Scientist: The target is ribosome hibernation promoting factor from Klebsiella oxytoca: MQLNITGHNVEITPAMRDFVTAKFSKLEQFFDRINQVYIVLKVEKVTQIADANLHVNGGEIHASAEGQDMYAAIDGLIDKLARQLTKHKDKLKQH

The starting antibody Fv, numbered sequentially along its heavy (HC) and light (LC) chains, is: VH: QVQLVQSGAEVKKPGSSVKVSCKASGGTSSKSETHWVRQAPGQGLEWIGRIFTVPGYTNYNQKFKGRATITADKSTSTAYMELSSLRSEDTAVYYCAREVLTGTSTHYYWGQGTLVTVSS VL: QIQLTQSPSSLSASVGDRVTITCSASSSIAFLYWYQQKPGKAPKAWIYYDTKLQSGVPSRFSGSGSGTDYTLTISSLQPEDFATYYCQQDGSSPGTFGGGTKVEIK

Here is the predicted structure of the unmutated complex.
């Protein structure tokens, strides 16, 4: 898995990078075939937003989440991605 | 191997607070998550909350929000859970648990538990 | 939050029996775990990621399921399998536990 993190109006700190890396490492251990991950962490006015696009076998998965702080936004993003990856995994099993 | 050692049993009066410690030894990083779970006598497991040690990000079960405070001391590899405004129904064994990711697997390590008894 | 419902809440079975425990989620989840807990002891990690056995867990145990419906199966019950088994989900915050299934040997 290749993990790409970009900041828009926010400095990507080592702590943010480590948190994102740990969360996506767990997703990769559970959901096979996550090839590339593109994450944008951004602030619009006062809203903290975590946005991700995942390249997986059989397609792409996109999710976005907001939070009162960036860690809450990232945590919410991971919940949404796990849900979508589960649906994608189930769709592949219907063969 | 990760070993979690918790502080000893406590007896508390209603309205007081308790702070339980959980010290980790073995190959853990500052990126680990520590969970707090309790079990009342004869009951099931109840999740209280968690802390991601760096950056200190916490989540709480809404039932305990406002009464539970979870903290961590990176330098001593110790996590803490403080529960305030204690009531008799808070009598339980309090566990810490830590998920450790290794290669393609994961393992939840559990502390030995800390009995907290709330009685007048 | 995700509610996990375990069934049955308790059961009695003989050595050698096949035992099946279910865990149903209120909505689709990932990262289902199973724990074994004996009286007076902390829970032990037993099954992780829905189906994978922890190191040292006997091969008579298996996990299955996905989405909302999960099972733990003991193919041939042994006396040392007397315990309470809990499911837990960790894919959606907050993490939640099932109510437990107590297995008694008769």
């Amino acid at each position: 898995m290749q993990l790409n993190i970009t900041g828009h109006n926010v400095e990507i700190t080592p702590a943010m990078r480590d948190f994102v890396t740990a969360k996506f490492s767990k997703l990769e251990q559970f959901f096979d075939r996550i090839n590339q991950v593109y994450i944008v962490l951004k602030v619009e006015k006062v809203t903290q937003i975590a946005d991700a696009n995942l390249h997986v076998n059989g397609g792409e998965i996109h999710a976005s989440a907001e939070g009162q702080d960036m860690y809450a936004a990232i945590d919410g993003l991971i919940d949404k991605l796990a849900r979508q990856l589960t649906k994608h995994k189930d769709k592949l099993k219907q063969h | 191997q990760v070993q979690l050692v918790q502080s000893g049993a406590e007896v508390k009066k209603p309205g007081s607070s308790v702070k339980v410690s959980c010290k980790a030894s073995g190959g853990t990083s500052s990126k680990s998550e520590t969970h707090w779970v309790r079990q009342a006598p004869g009951q099931g497991l109840e999740w209280i909350g968690r802390i991601f040690t760096v950056p200190g990000y916490t989540n709480y079960n809404q039932k305990f929000k406002g009464r539970a405070t979870i903290t961590a001391d990176k330098s001593t590899s110790t996590a803490y859970m403080e529960l305030s405004s204690l009531r008799s129904e808070d009598t339980a064994v309090y566990y810490c648990a830590r998920e450790v990711l290794t290669g393609t697997s994961t393992h939840y390590y559990w502390g030995q538990g800390t009995l907290v008894t709330v009685s007048s | 939050q995700i509610q996990l419902t375990q069934s049955p809440s308790s059961l009695s079975a003989s050595v050698g029996d096949r035992v099946t425990i279910t865990c149903s989620a209120s909505s689709s989840i990932a990262f289902l775990y199973w724990y074994q807990q004996k009286p007076g002891k902390a829970p032990k990690a037993w099954i992780y990621y829905d189906t994978k056995l922890q190191s040292g867990v006997p091969s008579r145990f298996s996990g299955s399921g996905s989405g909302t419906d999960y099972t733990l199966t003991i193919s041939s019950l042994q006396p040392e399998d007397f315990a309470t088994y809990y499911c837990q989900q960790d894919g959606s915050s907050p993490g939640t536990f099932g109510g437990g299934t107590k297995v008694e040997i008769k």

Colleague: Every structure and binding outcome we discuss is a computational prediction, not a measurement.

Scientist: What does LC G91L do? That CDR-L3 glycine only grazes target D79 and A82.

Colleague: The predicted effect is positive, making this the working design. Leucine rests against both residues, probably filling space that glycine leaves empty, and LC S28 and S92 gain hydrogen bonds to target R83 and D79, respectively.

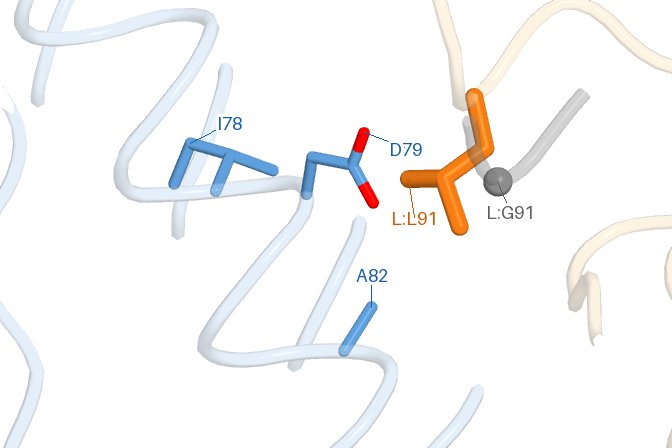
LC G91L beside target I78, D79 and A82, with the old side chain gray, the new orange and target residues blue. Here and below, any dashes link polar atoms that lie close in one sampled model; a bond that most other predictions lack is treated as absent in the text.

Scientist: And HC S105T with LC G95A? The serine makes a backbone hydrogen bond with target Q29, while the glycine has no stable contact.

Colleague: The pair is predicted to bind worse and is dropped. Threonine keeps the bond, but HC R50 loses its salt bridge to target D75. Either mutation could be responsible.

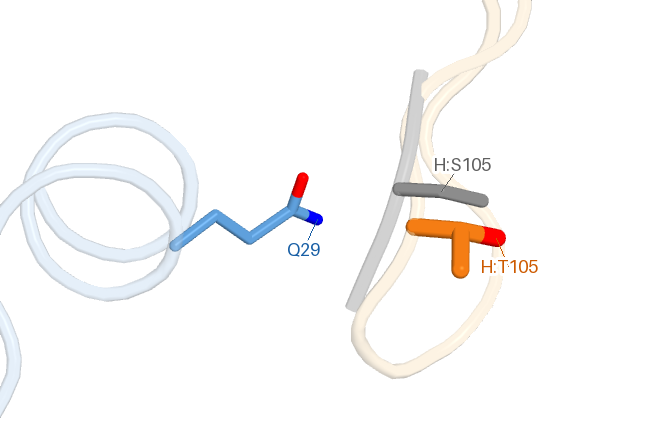
HC S105T beside target Q29.

Scientist: What about HC K31S with LC L91G? The lysine brushes target D18, and the leucine lies against target D79 and A82.

Colleague: That is a large predicted loss. Serine finds no lasting partner, and glycine gives up the packing and neighboring hydrogen bonds that came with leucine. The first candidate suggests this reversal contributes.

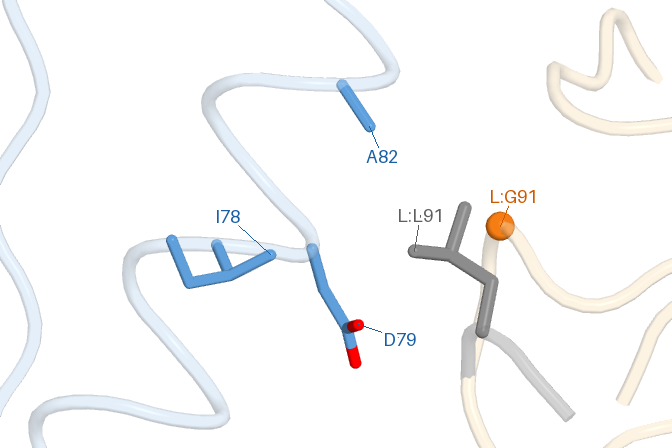
LC L91G with target I78, D79 and A82.

Scientist: Take HC Y57F with LC F31L/Y49F. HC Y57 touches target F19, Y71, A72 and D75; LC F31 touches target K26, L27 and F30; LC Y49 touches target K26, Q29 and F30.

Colleague: The calculation strongly disfavors this candidate. Much of the packing survives, but without their hydroxyls, HC F57 and LC F49 lose hydrogen bonds to target D75 and Q29, respectively. Those bonds may matter, though the three effects are entangled.

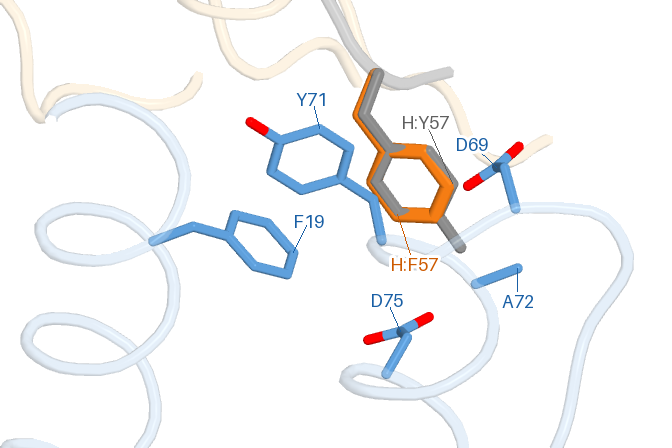
HC Y57F among target F19, D69, Y71, A72 and D75.

Scientist: How does LC F31Y fare, adding a hydroxyl to the CDR-L1 ring against target K26, L27 and F30?

Colleague: It is predicted to bind slightly more weakly. Tyrosine keeps those contacts and hydrogen-bonds to the target L27 backbone, but two bonds to target R83 disappear, perhaps outweighing the new one.

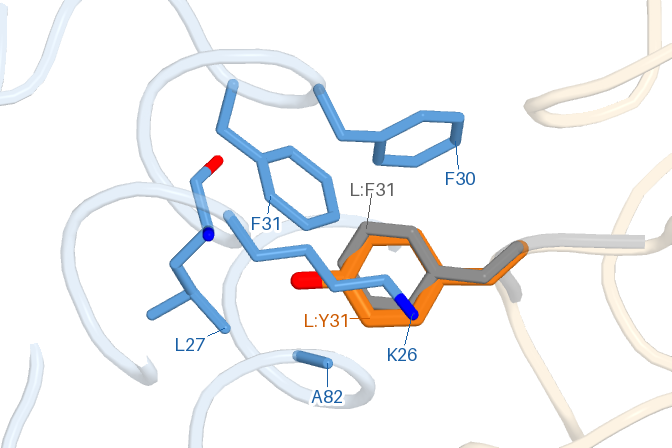
LC F31Y with target K26, L27, F30, F31 and A82.

Scientist: Suppose LC F31D replaces that ring, while HC E99Y replaces a glutamate salt-bridged to target K26.

Colleague: The predicted effect is strongly negative. The antibody cannot be placed reliably, so its new contacts are unknown. Removing a salt bridge and putting charge against a hydrophobic patch are both plausible causes.

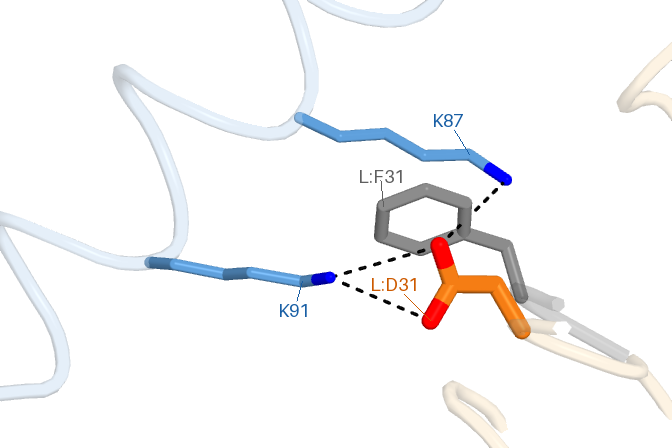
LC F31D near target K87 and K91, with the old binder overlaid on the candidate's pose.

Scientist: What of LC D50A, in CDR-L2? The aspartate leans on target F30.

Colleague: Predicted binding is essentially unchanged, so aspartate stays. Alanine loses the contact, which suggests it contributes little.

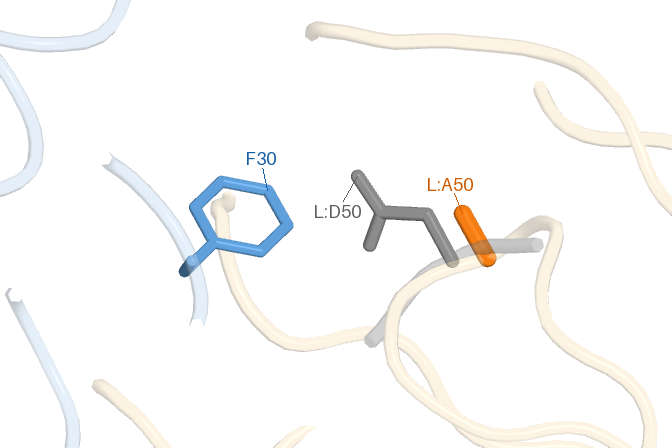
LC D50A beside target F30.

Scientist: And LC F31V, where the ring meets target K26, L27 and F30?

Colleague: This one is disfavored by the calculation. Valine reaches only target F30, and its short, beta-branched shape may suit the site poorly.

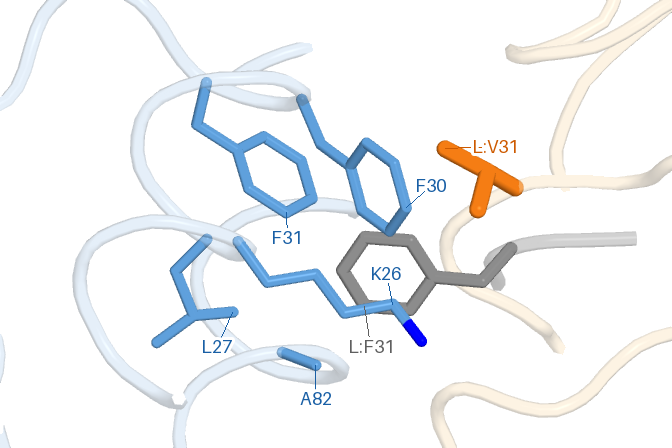
LC F31V with target K26, L27, F30, F31 and A82.

Scientist: In CDR-H3, HC G103 makes a backbone hydrogen bond with target Q29. What happens with HC G103K?

Colleague: It is predicted to bind more tightly and joins the working design. Lysine keeps that bond, while HC L101 and S105 lose interactions with target Q29. The contacts don't explain the gain.

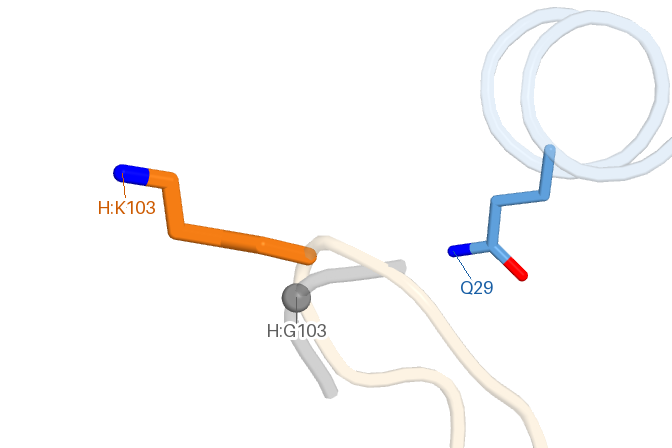
HC G103K beside target Q29.

Scientist: Consider HC K31T/P55S with LC D50G. The lysine now forms a salt bridge with target D18, the proline touches target Y71, and the aspartate touches target F30.

Colleague: The combination is predicted to bind far worse. The antibody shifts: threonine meets target F19, serine hydrogen-bonds to target D69, and glycine skims target Q29. HC F52 and Y57 both leave target F19, which may be costly, but no single mutation can be blamed.

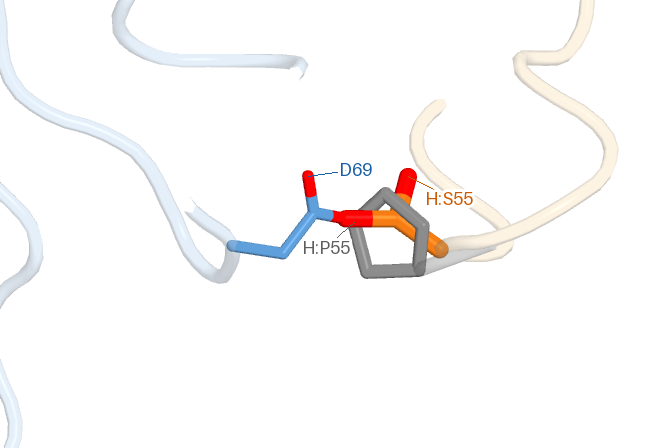
HC P55S near target D69, with the old binder overlaid on the candidate's pose.

Scientist: How about HC L101I, where leucine sits against target K26?

Colleague: The prediction hardly moves, and leucine stays. Isoleucine makes the same contact, while hydrogen bonds to target Q29 change partners, apparently an even trade.

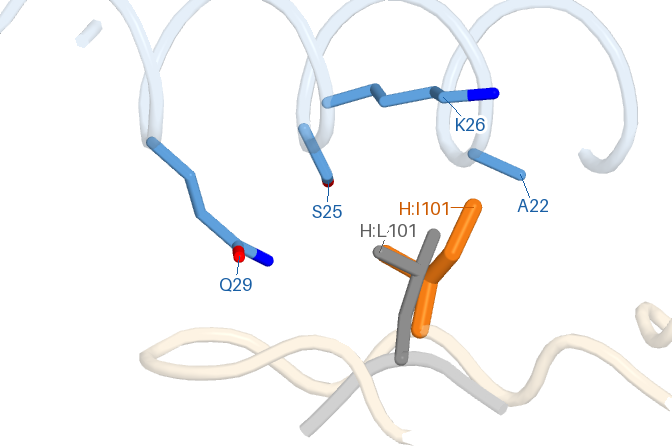
HC L101I with target A22, S25, K26 and Q29.

Scientist: And HC S105T alone? The serine now only just reaches target Q29.

Colleague: There is a slight predicted loss. Threonine makes a backbone hydrogen bond with target Q29, and HC T106 also bonds there. HC K103 and LC Y49 lose their bonds to it, possibly offsetting those additions.

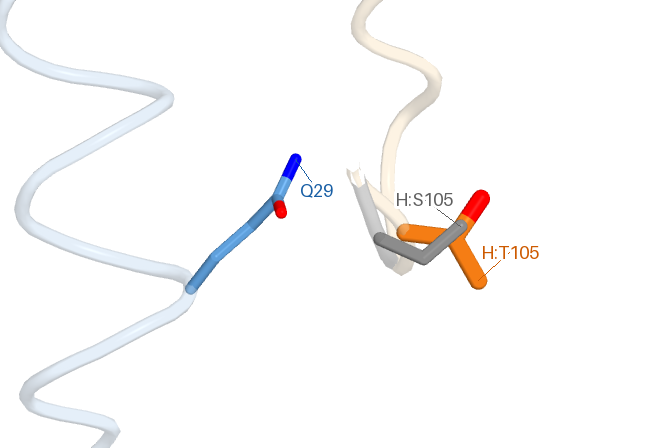
HC S105T next to target Q29.

Scientist: What if HC P55S/L101I/S105T come together? The old residues touch target Y71, K26 and, faintly, Q29, respectively.

Colleague: The predicted effect is slightly positive, and all three enter the working design. Serine still touches target Y71, isoleucine spans target A22 and K26, and threonine makes a backbone bond with target Q29. HC F52 also gains packing against target D18 and Y71. Neither CDR-H3 mutation helps alone, so the benefit may come from HC P55S or from the combination.

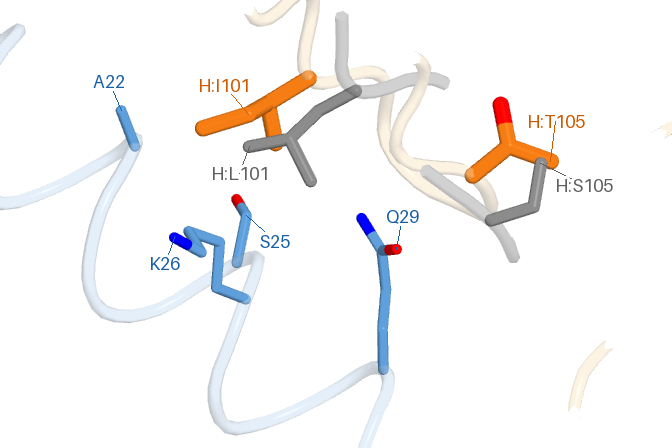
HC L101I/S105T with target A22, S25, K26 and Q29.

Scientist: What does HC E33F/V100I do? The CDR-H1 glutamate forms a salt bridge with target K23, and the valine has no persistent target contact.

Colleague: It gives a slight predicted gain, and both are carried forward. Phenylalanine lies against target F19 and K23, while isoleucine stays off the target. Nonpolar packing may more than repay the lost salt bridge, though an indirect effect of isoleucine is possible.

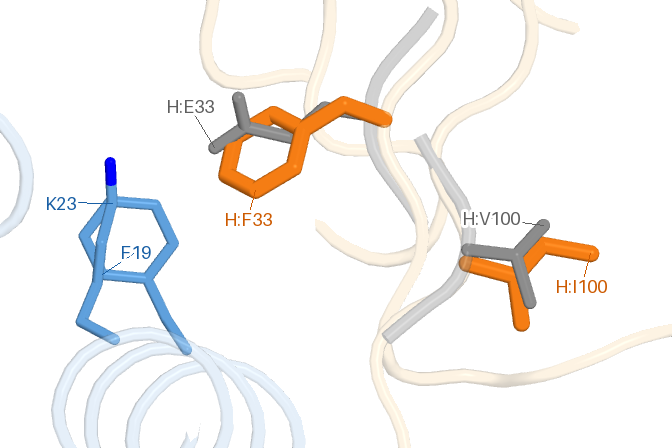
HC E33F/V100I with target F19 and K23.

Scientist: And LC F31L by itself? The ring now contacts target L27, F30, F31 and A82.

Colleague: Predicted binding is about the same, so phenylalanine remains. Leucine touches only target F30, but new contacts elsewhere, including a hydrogen bond from LC Y33 to target K26, may compensate. An aromatic ring seems dispensable in this background.

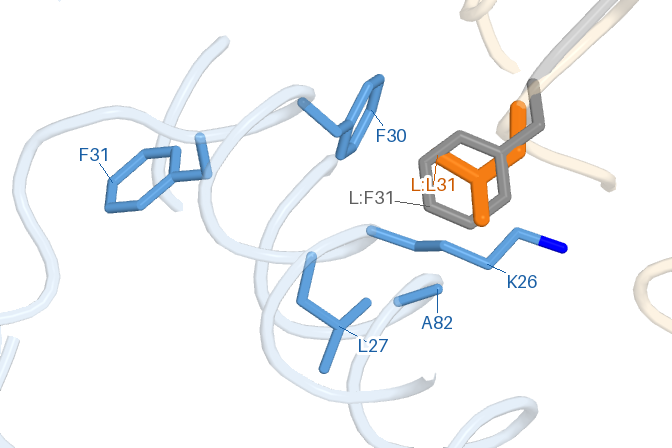
LC F31L with target K26, L27, F30, F31 and A82.

Scientist: What about LC D50G alone, removing the side chain that rests on target F30?

Colleague: The calculation shows no real preference, and the working design stands. Like alanine, glycine loses the contact, again suggesting that this side chain matters little.

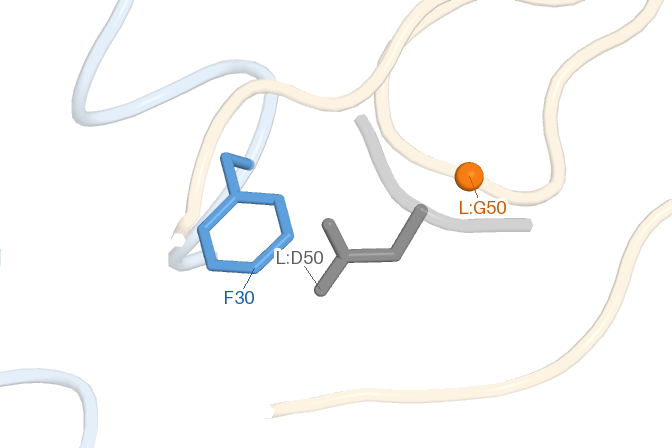
LC D50G beside target F30.

Scientist: How does LC K52Y/L91F fare? The lysine hydrogen-bonds to the target Q29 backbone, and the leucine covers target D79, A82 and R83.

Colleague: The predicted effect is neutral, and neither is kept. Tyrosine has no steady partner, while phenylalanine still covers target A82 and R83, so that site probably accepts another bulky hydrophobic residue.

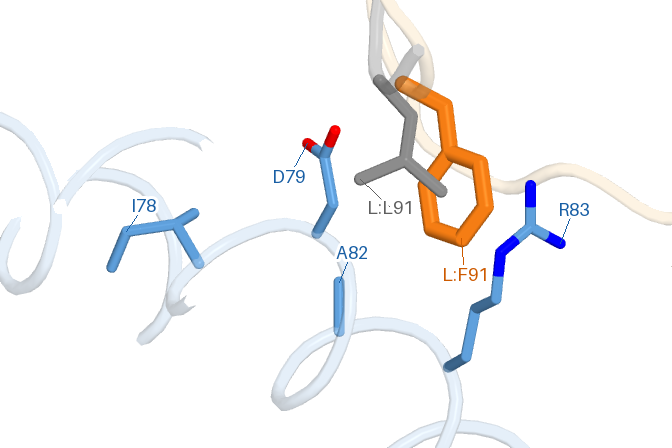
LC L91F with target I78, D79, A82 and R83.

Scientist: Which design is best overall?

Colleague: The one carrying HC E33F/P55S/V100I/L101I/G103K/S105T and LC G91L. It is predicted to bind far better than the start, with a confidently modelled interface: VH: QVQLVQSGAEVKKPGSSVKVSCKASGGTSSKSFTHWVRQAPGQGLEWIGRIFTVSGYTNYNQKFKGRATITADKSTSTAYMELSSLRSEDTAVYYCAREIITKTTTHYYWGQGTLVTVSS VL: QIQLTQSPSSLSASVGDRVTITCSASSSIAFLYWYQQKPGKAPKAWIYYDTKLQSGVPSRFSGSGSGTDYTLTISSLQPEDFATYYCQQDLSSPGTFGGGTKVEIK

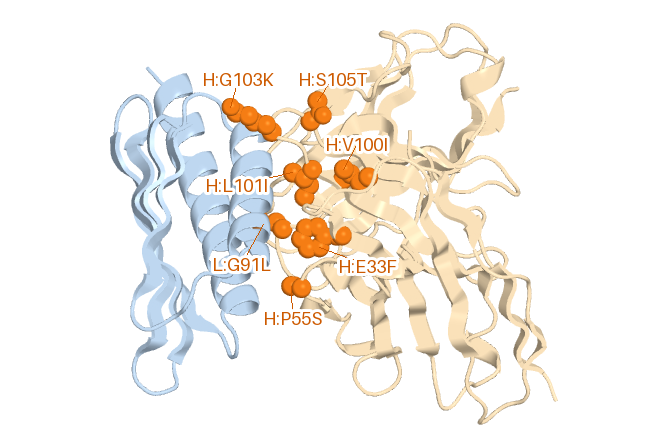
The whole final complex, with the target pale blue, the binder pale orange and side chains that differ from the start as orange spheres.

Scientist: So what does this target want from a binder?

Colleague: The predictions favor hydrophobic packing against its helices, supported by polar contacts. They prefer a bulky nonpolar residue at LC 91, against target D79, A82 and R83, and phenylalanine at LC 31 against target F30, with leucine tolerated in the final design. Aromatic HC F33, F52 and Y57 gather around target F19, though their separate contributions are untested.

The favored design also pairs acidic HC E99 and LC D90 with target K26, and HC R50 and the HC Y57 hydroxyl with target D75. CDR-H3 and LC Y49 supply hydrogen bonds to target Q29. Lysine is preferred over glycine at HC 103 for unclear reasons, while LC 50 tolerates smaller residues.

The predictions argue against glycine at LC 91 and against valine or, mildly, tyrosine at LC 31. On the evidence of combined mutations only, they also discourage stripping the hydroxyls from HC Y57 and LC Y49, replacing HC K31, or putting an acid at LC 31 while removing the one at HC 99.